The target is a C2 domain-containing protein from Actinidia, the kiwifruit genus. Its binding site spans a face of beta strands, the neighbouring loops and a short helical stretch.

Target sequence: MFPYSLSSLQKGKMKMDEDDDELILHVAIRFAEGIDKDNMGADADQRTYQVFGWGRPDMEFHTQVVNGKPDPIWMMTFHMWMRDPWMWTHLHLEVVRTGSKSDPGSSSGTVLVGRAQIPLPREIGIAIGGKYNLVRHVKPISVVGCICVAMEITKKE

Starting binder, a 71-residue minibinder: MKFKPFTREELKQAIKDLAKQLKSQLENAKEQFEKGEISEEELEKKKKRIEKNYKPRFKNLKGQLKELEEQ

Predicted structure:
Amino acid sequence: MFPYSLSSLQKGKMKMDEDDDELILHVAIRFAEGIDKDNMGADADQRTYQVFGWGRPDMEFHTQVVNGKPDPIWMMTFHMWMRDPWMWTHLHLEVVRTGSKSDPGSSSGTVLVGRAQIPLPREIGIAIGGKYNLVRHVKPISVVGCICVAMEITKKE
Amino acid sequence: MKFKPFTREELKQAIKDLAKQLKSQLENAKEQFEKGEISEEELEKKKKRIEKNYKPRFKNLKGQLKELEEQ
Repeated sequence: MFPYSLSSLQKGKMKMDEDDDELILHVAIRFAEGIDKDNMGADADQRTYQVFGWGRPDMEFHTQVVNGKPDPIWMMTFHMWMRDPWMWTHLHLEVVRTGSKSDPGSSSGTVLVGRAQIPLPREIGIAIGGKYNLVRHVKPISVVGCICVAMEITKKE
Repeated sequence: MKFKPFTREELKQAIKDLAKQLKSQLENAKEQFEKGEISEEELEKKKKRIEKNYKPRFKNLKGQLKELEEQ
């Protein structure tokens, strides 16, 4: 068994022209639980949700749009080449409600439901995951449900 | 690459949960009709929309499960 870790990469100094291994972040977006419980609309069973995620802002992914409030299910995976891996510290996730024409100030009808920031795995080849709180950063800051996610970093072969 | 994001059990559970959501939405639509909140025509349109939203998601999950079982 030969474990790999991000710490071994940092010991070797990060230089652009070295024979650095290319790293891939794998993300599984499984489902959310307990979201959007404000009971604001008669059409609540038709509300749809999408997850946006990134490790660095210029490399964003998104899930398909699904209904299923308050526990929408995606079961989708994403694979991202970690360009400039020192810039990748957390997986940032935003869960949004889509297609609502009733939300003021939004031409697309998209409304933020909540956010999570999940520290990346500390070792290559070690999967992490579980349920993470979704938070809305208004006063007071509130937990608005959770999202079930898994991640792993591997070397590209 | 060795990342396996979903086990067989997780995919089966997701399919079961998705089926429960579909059933619940269809039952809610039927209840709205029985209460007189929507017409029969509106009920049929709502049922078709609900089924259209779920059908490809079932197909995707069942496809992932079949791929795992085939090796």

At the outset, the binder's N-terminal loop lies across the target's strands near Arg30 and Met75, while its two helices reach toward the target's Asn67 and Asp45. All structures and outcomes described here are computed, and none comes from an experiment. Each step edits the binder and is compared with the parent sequence, the best design up to that point.

Step 1. How does Leu18→Phe, in the first helix, fare?

Prediction: It comes out far behind. Leu18 only grazes the target's Ile73, whereas Phe rests against it, but the binder's Gln21 loses its hydrogen bond to the backbone of target Gly68. The bulkier ring may nudge the helix out of place.

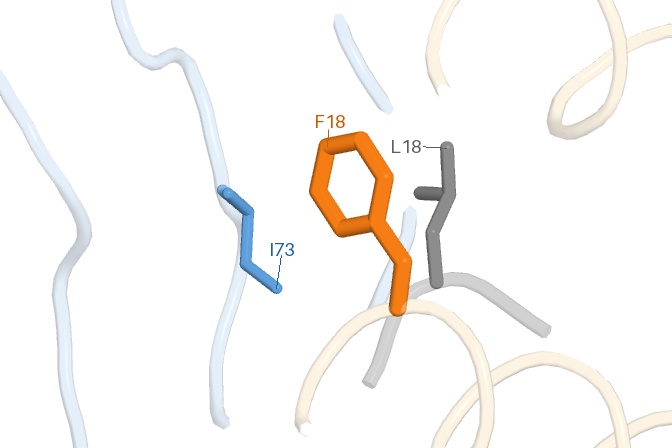
Leu18→Phe beside target Ile73, with the old side chain gray, the new one orange and target residues blue. Here and below, any dashes link polar atoms that lie close in one sampled model; the description keeps to bonds found in a majority of the models.

Step 2. What does Leu61→Tyr do in the second helix?

Prediction: The variant is predicted to bind much more weakly. Leu61 sits against the target's Met75, a good hydrophobic pairing. With Tyr, the binder cannot be placed reliably, perhaps because a large, hydroxyl-tipped ring does not fit that space.

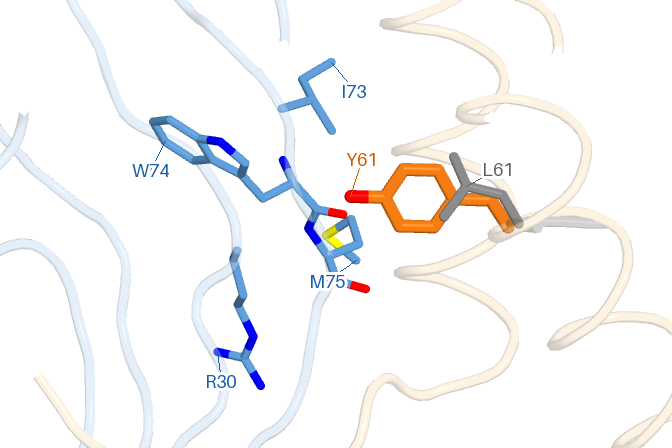
Leu61→Tyr overlaid on the parent's pose, near target Arg30, Ile73, Trp74 and Met75.

Step 3. What follows from Arg49→Lys/Leu61→Glu, both in the second helix?

Prediction: The predicted effect is strongly negative, and no dependable binding arrangement emerges. Arg49 only brushes the target's Gln46, so putting a charge where Leu61 met target Met75 is the likelier cause, though the edits are not tested separately.

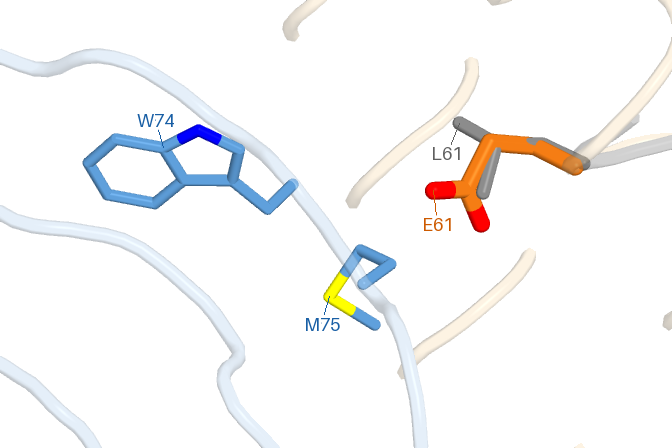
Leu61→Glu overlaid on the parent's pose, near target Trp74 and Met75.

Step 4. How does Glu10→Arg/Gln64→Lys, one edit in each helix, compare?

Prediction: It falls far behind, and its position on the target is uncertain. In the parent sequence, Glu10 forms a salt bridge with target Arg30, and Gln64 hydrogen-bonds to the backbone of target Met75. Arg10 would face a like charge and Lys64 lacks the amide, so either could be responsible.

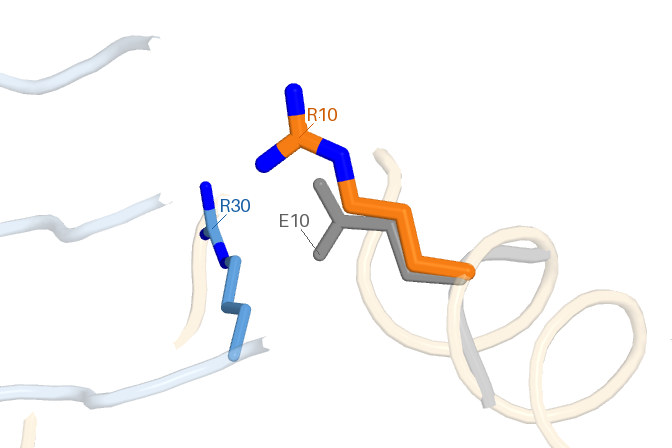
Glu10→Arg overlaid on the parent's pose, beside target Arg30.

Step 5. What comes of Arg49→Lys/Lys59→Glu in the second helix?

Prediction: The pair comes out ahead and is carried forward. Position 49 trades a faint contact with target Gln46 for one with Ser102, while position 59 has no lasting target contact in either form. Elsewhere, the binder's Gln25 settles against target Asp45 and its Asn28 gains a hydrogen bond there, as its Lys46 gives up a salt bridge to that residue. The benefit appears indirect and cannot be assigned to either edit.

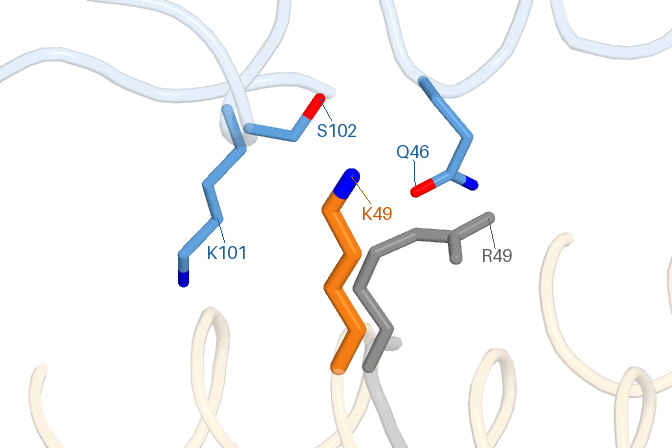
Arg49→Lys with target Gln46, Lys101 and Ser102.

Step 6. What is the effect of Gln21→Asn in the first helix?

Prediction: Binding is predicted to be far weaker, with no trustworthy placement of the binder. Gln21 lies against target Gly68 and hydrogen-bonds to the backbones of Gly68 and Asp71. Asn has the same amide but is one carbon shorter, probably too short to serve both.

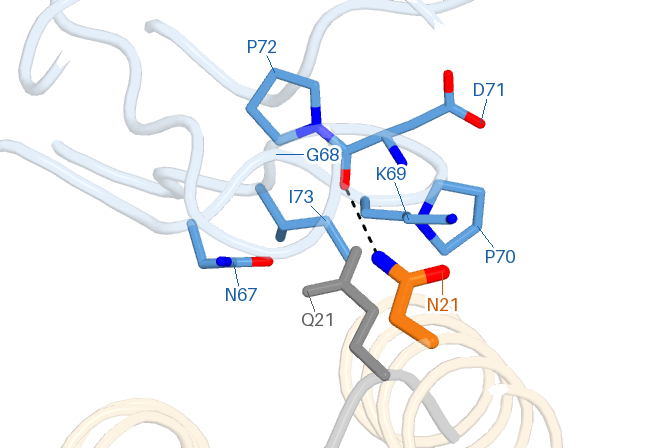
Gln21→Asn beside the target loop from Asn67 to Ile73.

Step 7. How does Pro5→Ala, in the N-terminal loop, fare?

Prediction: This variant is predicted to bind more tightly and becomes the parent sequence. Ala keeps Pro's contact with target Thr77 and restores a backbone hydrogen bond to target Arg30, present at the start but absent after step 5. Without the proline ring, the loop may settle more easily along the strand.

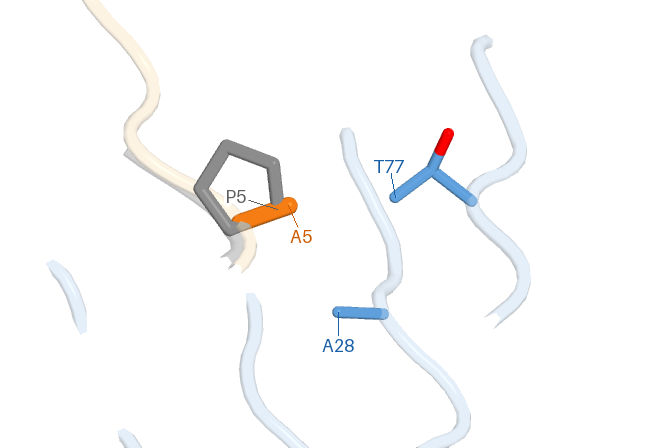
Pro5→Ala with target Ala28 and Thr77.

Step 8. What happens with Gln21→Asn/Arg57→Gln, one edit in each helix?

Prediction: The pair comes out far behind. Asn21 still touches target Gly68 and bonds to the Asp71 backbone, but loses the bond to Gly68. Gln57 stays against target Val66 yet no longer bonds to Asn67. The binder's Gln25 and Tyr54 also lose their bonds to Asn67, suggesting that the shorter side chains unsettle a shared polar network.

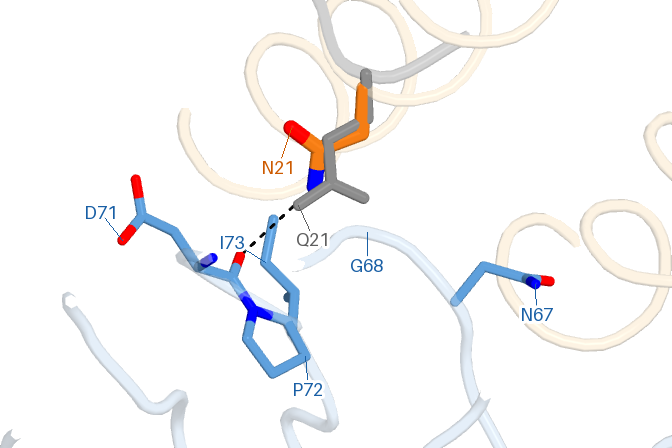
Gln21→Asn with target Asn67, Gly68, Asp71, Pro72 and Ile73.

Step 9. What does Asp17→Arg do in the first helix?

Prediction: It comes out about level and is not kept. Asp17 scarcely reaches target Ile73, while Arg lies against Phe31 and Ile73 and forms a salt bridge with Glu33. These added contacts bring no evident gain, possibly because ordering a long, flexible side chain has its own cost.

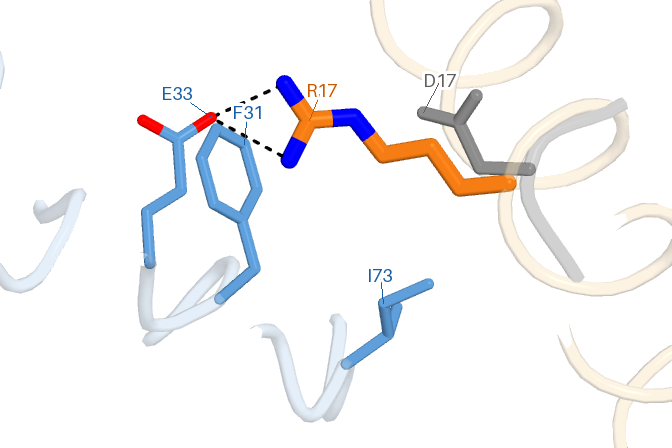
Asp17→Arg with target Phe31, Glu33 and Ile73.

Step 10. Where does Gln25→Leu/Lys46→Arg, spanning both helices, leave the design?

Prediction: The predicted effect is large and negative. Gln25 hydrogen-bonds to the target's Gln46, Asn67 and Asp45 backbone, whereas nonpolar Leu merely leans on Asp45. Position 46 of the binder swaps its salt bridge with target Asp43 for contact with Gln46. Both edits remove polar links, so both may contribute.

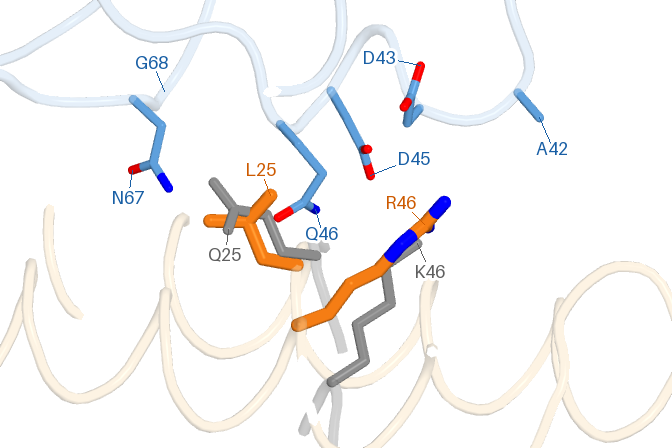
Gln25→Leu/Lys46→Arg with target Asp43, Asp45, Gln46 and Asn67.

Step 11. How does Asp17→Arg/Ile50→His, in the first and second helices, compare?

Prediction: It is predicted to bind more weakly. Arg17 makes its earlier contacts but now also sits near the like charge of target Lys131. Position 50 stays marginal, skimming target Asp45 instead of Gln46, and the binder's Gln25 and Asn28 lose hydrogen bonds. Since Arg17 alone is neutral, His50 or the combination probably causes the decline.

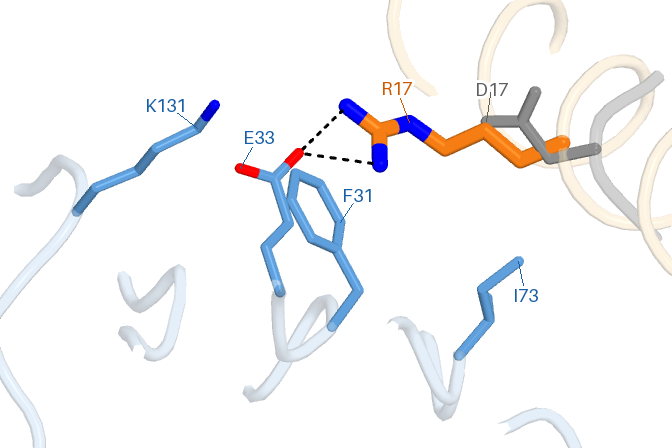
Asp17→Arg with target Phe31, Glu33, Ile73 and Lys131.

Step 12. What follows from Leu18→Val in the first helix?

Prediction: It lands far behind. In this parent sequence Leu18 rests on target Ile73, as does Val. The binder's Gln25 loses its bond to target Gln46 while other contacts appear, which hardly explains so large a drop. Val's poorer fit in helices may play a part.

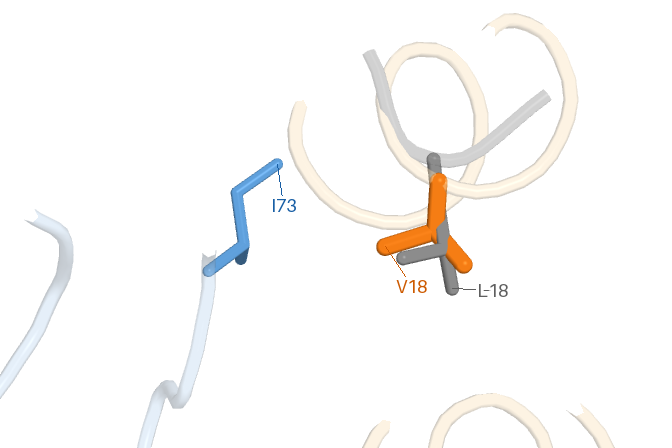
Leu18→Val beside target Ile73.

Step 13. What does Lys46→Arg, in the second helix, do alone?

Prediction: Much weaker binding is predicted. Lys46 forms a salt bridge with target Asp43, but Arg only skims Ala42. The charge is unchanged, so the shape and reach of the side chain seem to matter.

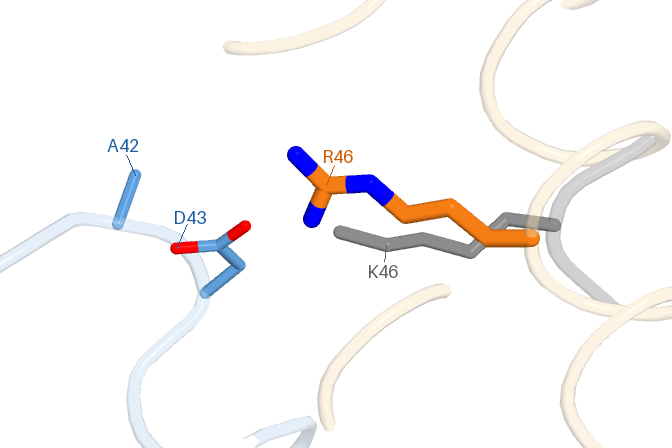
Lys46→Arg with target Ala42 and Asp43.

Step 14. What comes of Asn28→Ser/Lys46→Arg, one edit in each helix?

Prediction: The predicted effect is strongly negative. Ser28 keeps the hydrogen bond to target Asp45, and this time Arg46 keeps the salt bridge to Asp43. Only the bond from binder Gln25 to target Gln46 disappears. The contacts explain little here, and a broken bridge cannot account for every Arg46 result.

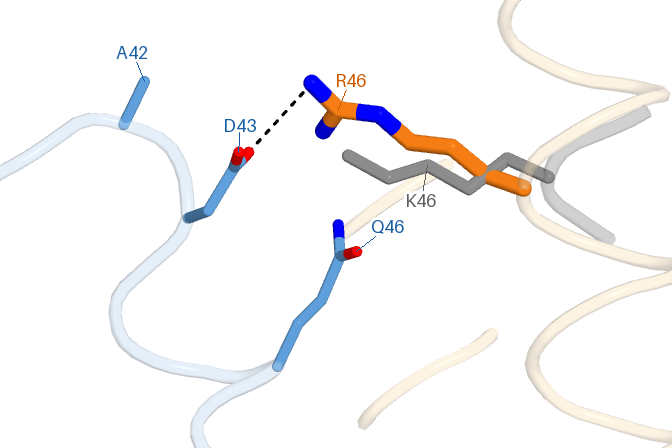
Lys46→Arg with target Ala42, Asp43 and Gln46.

Step 15. How does Phe6→Leu/Asn53→Gln, in the N-terminal loop and second helix, fare?

Prediction: It trails by a wide margin and yields no reliable model of the complex. Phe6 covers the target's Ala28, Arg30, Met75, Met76 and Thr77, while Asn53 hardly meets target Asn67. Losing the broad aromatic ring is the more plausible cause, though neither edit is isolated.

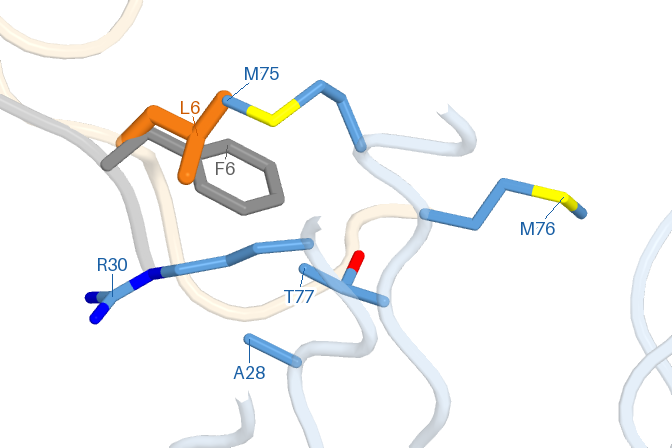
Phe6→Leu overlaid on the parent's pose, with target Ala28, Arg30, Met75, Met76 and Thr77.

Step 16. What does Asn28→Ser, in the first helix, do alone?

Prediction: The variant is predicted to bind far more weakly. Asn28 hydrogen-bonds to target Asp45, which the shorter Ser only brushes here. Ser does make that bond in step 14, so it may be able to reach but hold the contact less securely.

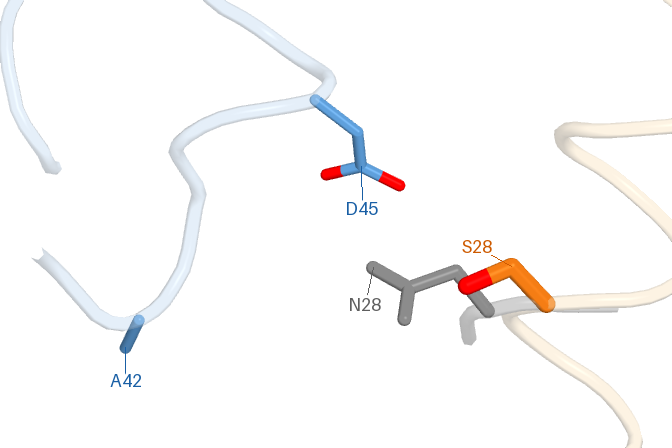
Asn28→Ser with target Ala42 and Asp45.

Step 17. What happens with Met1→Asn/Gln25→Arg, at the N-terminus and in the first helix?

Prediction: The pair comes out behind. Position 1 shifts a glancing contact from target Thr154 to Glu157. Arg25 stays near the target's Asp45, Gln46 and Asn67 but makes none of Gln's hydrogen bonds. That loss is the likelier explanation, although the edits come together.

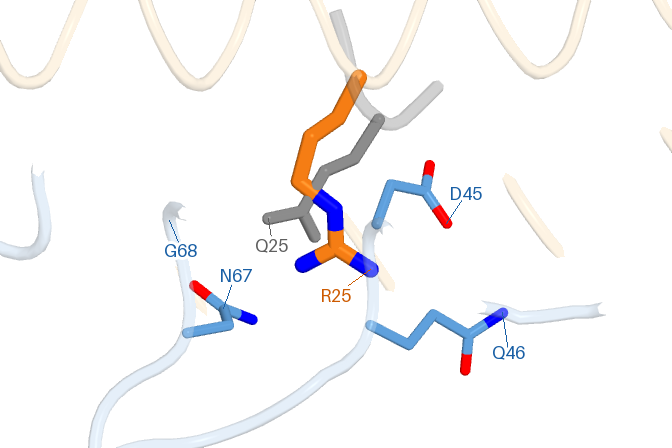
Gln25→Arg with target Asp45, Gln46, Asn67 and Gly68.

Step 18. How does Gln21→Asn fare now that the parent sequence carries Ala5?

Prediction: It comes out far behind, without a dependable placement on the target. Gln's reach to the backbones of target Gly68 and Asp71 again appears important. This edit alone is enough to produce a large drop like that in step 8.

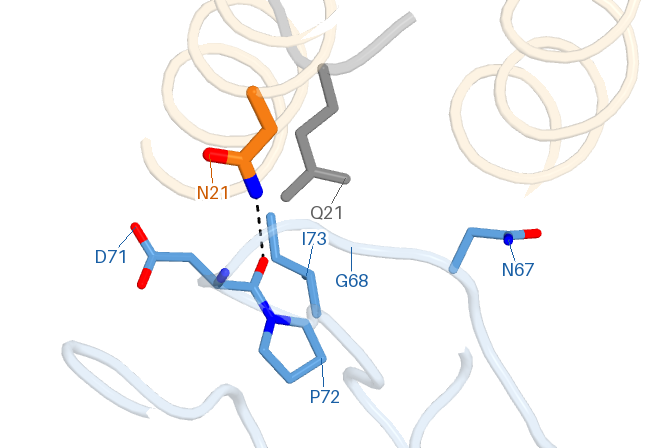
Gln21→Asn near target Asn67, Gly68, Asp71, Pro72 and Ile73.

Step 19. What is the effect of Ala5→Gly/Gln21→Met, in the N-terminal loop and first helix?

Prediction: Binding is predicted to be much weaker, and the binder's position is unresolved. Gly removes the side chain that touches target Thr77 and may loosen the loop. Met has length but no amide for the backbones of target Gly68 and Asp71. Either edit could contribute.

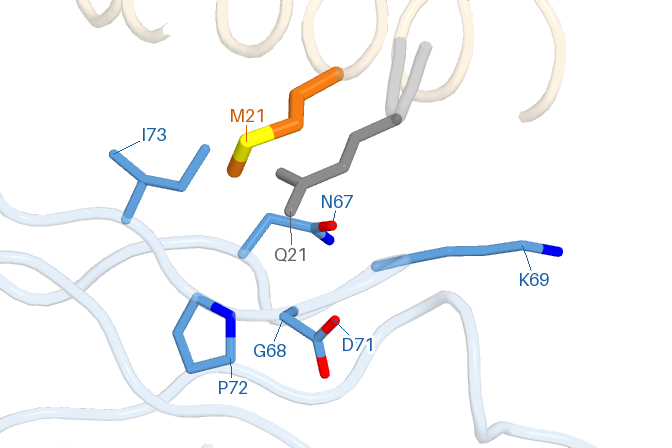
Gln21→Met with target Asn67, Gly68, Lys69 and Asp71.

The best design overall comes from step 7 and carries Pro5→Ala/Arg49→Lys/Lys59→Glu. It comes out far ahead of the starting binder in the prediction, and its interface is modelled with confidence.

Final sequence: MKFKAFTREELKQAIKDLAKQLKSQLENAKEQFEKGEISEEELEKKKKKIEKNYKPRFENLKGQLKELEEQ

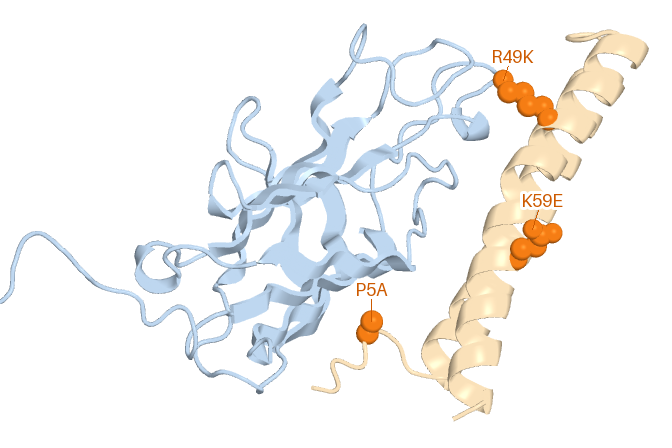
The whole final complex, with the target pale blue, the binder pale orange and the side chains that differ from the start as orange spheres.

On the target's strands, the predictions favor mostly hydrophobic cover. The binder's aromatic Phe6 spans the patch around target Met75, with Ala14 and Leu61 also meeting that methionine, and Ala is preferred to Pro at position 5. Acidic Glu10 pairs with target Arg30. Phe3 rests on the target's His26, Ala28 and Glu152, and Gln64 bonds to its Met75 backbone. Beside target Ile73, Leu18 does better than Phe or Val.

Along the target's loops and helical stretch, the predictions favor polar side chains of suitable length: Gln21 for the Gly68 and Asp71 backbones, Gln25 for Asp45, Gln46 and Asn67, Asn28 for Asp45, and Lys46 for Asp43. The binder's Tyr54 and Arg57 complete the network around Asn67, and its Lys49 and Glu59 are favored as a pair despite little direct contact. Single edits support the choices at binder positions 5, 18, 21, 28, 46 and 61, while the rest are inferred from contacts or paired edits.

The predictions argue against shortening the amides at positions 21 and 28, exchanging Lys46 for Arg, or putting Tyr at 61. Less directly, they disfavor replacing Phe6 or Gln25, placing a charge at 61, or reversing the charge at 10. Extra contacts alone, as at position 17, need not improve predicted binding.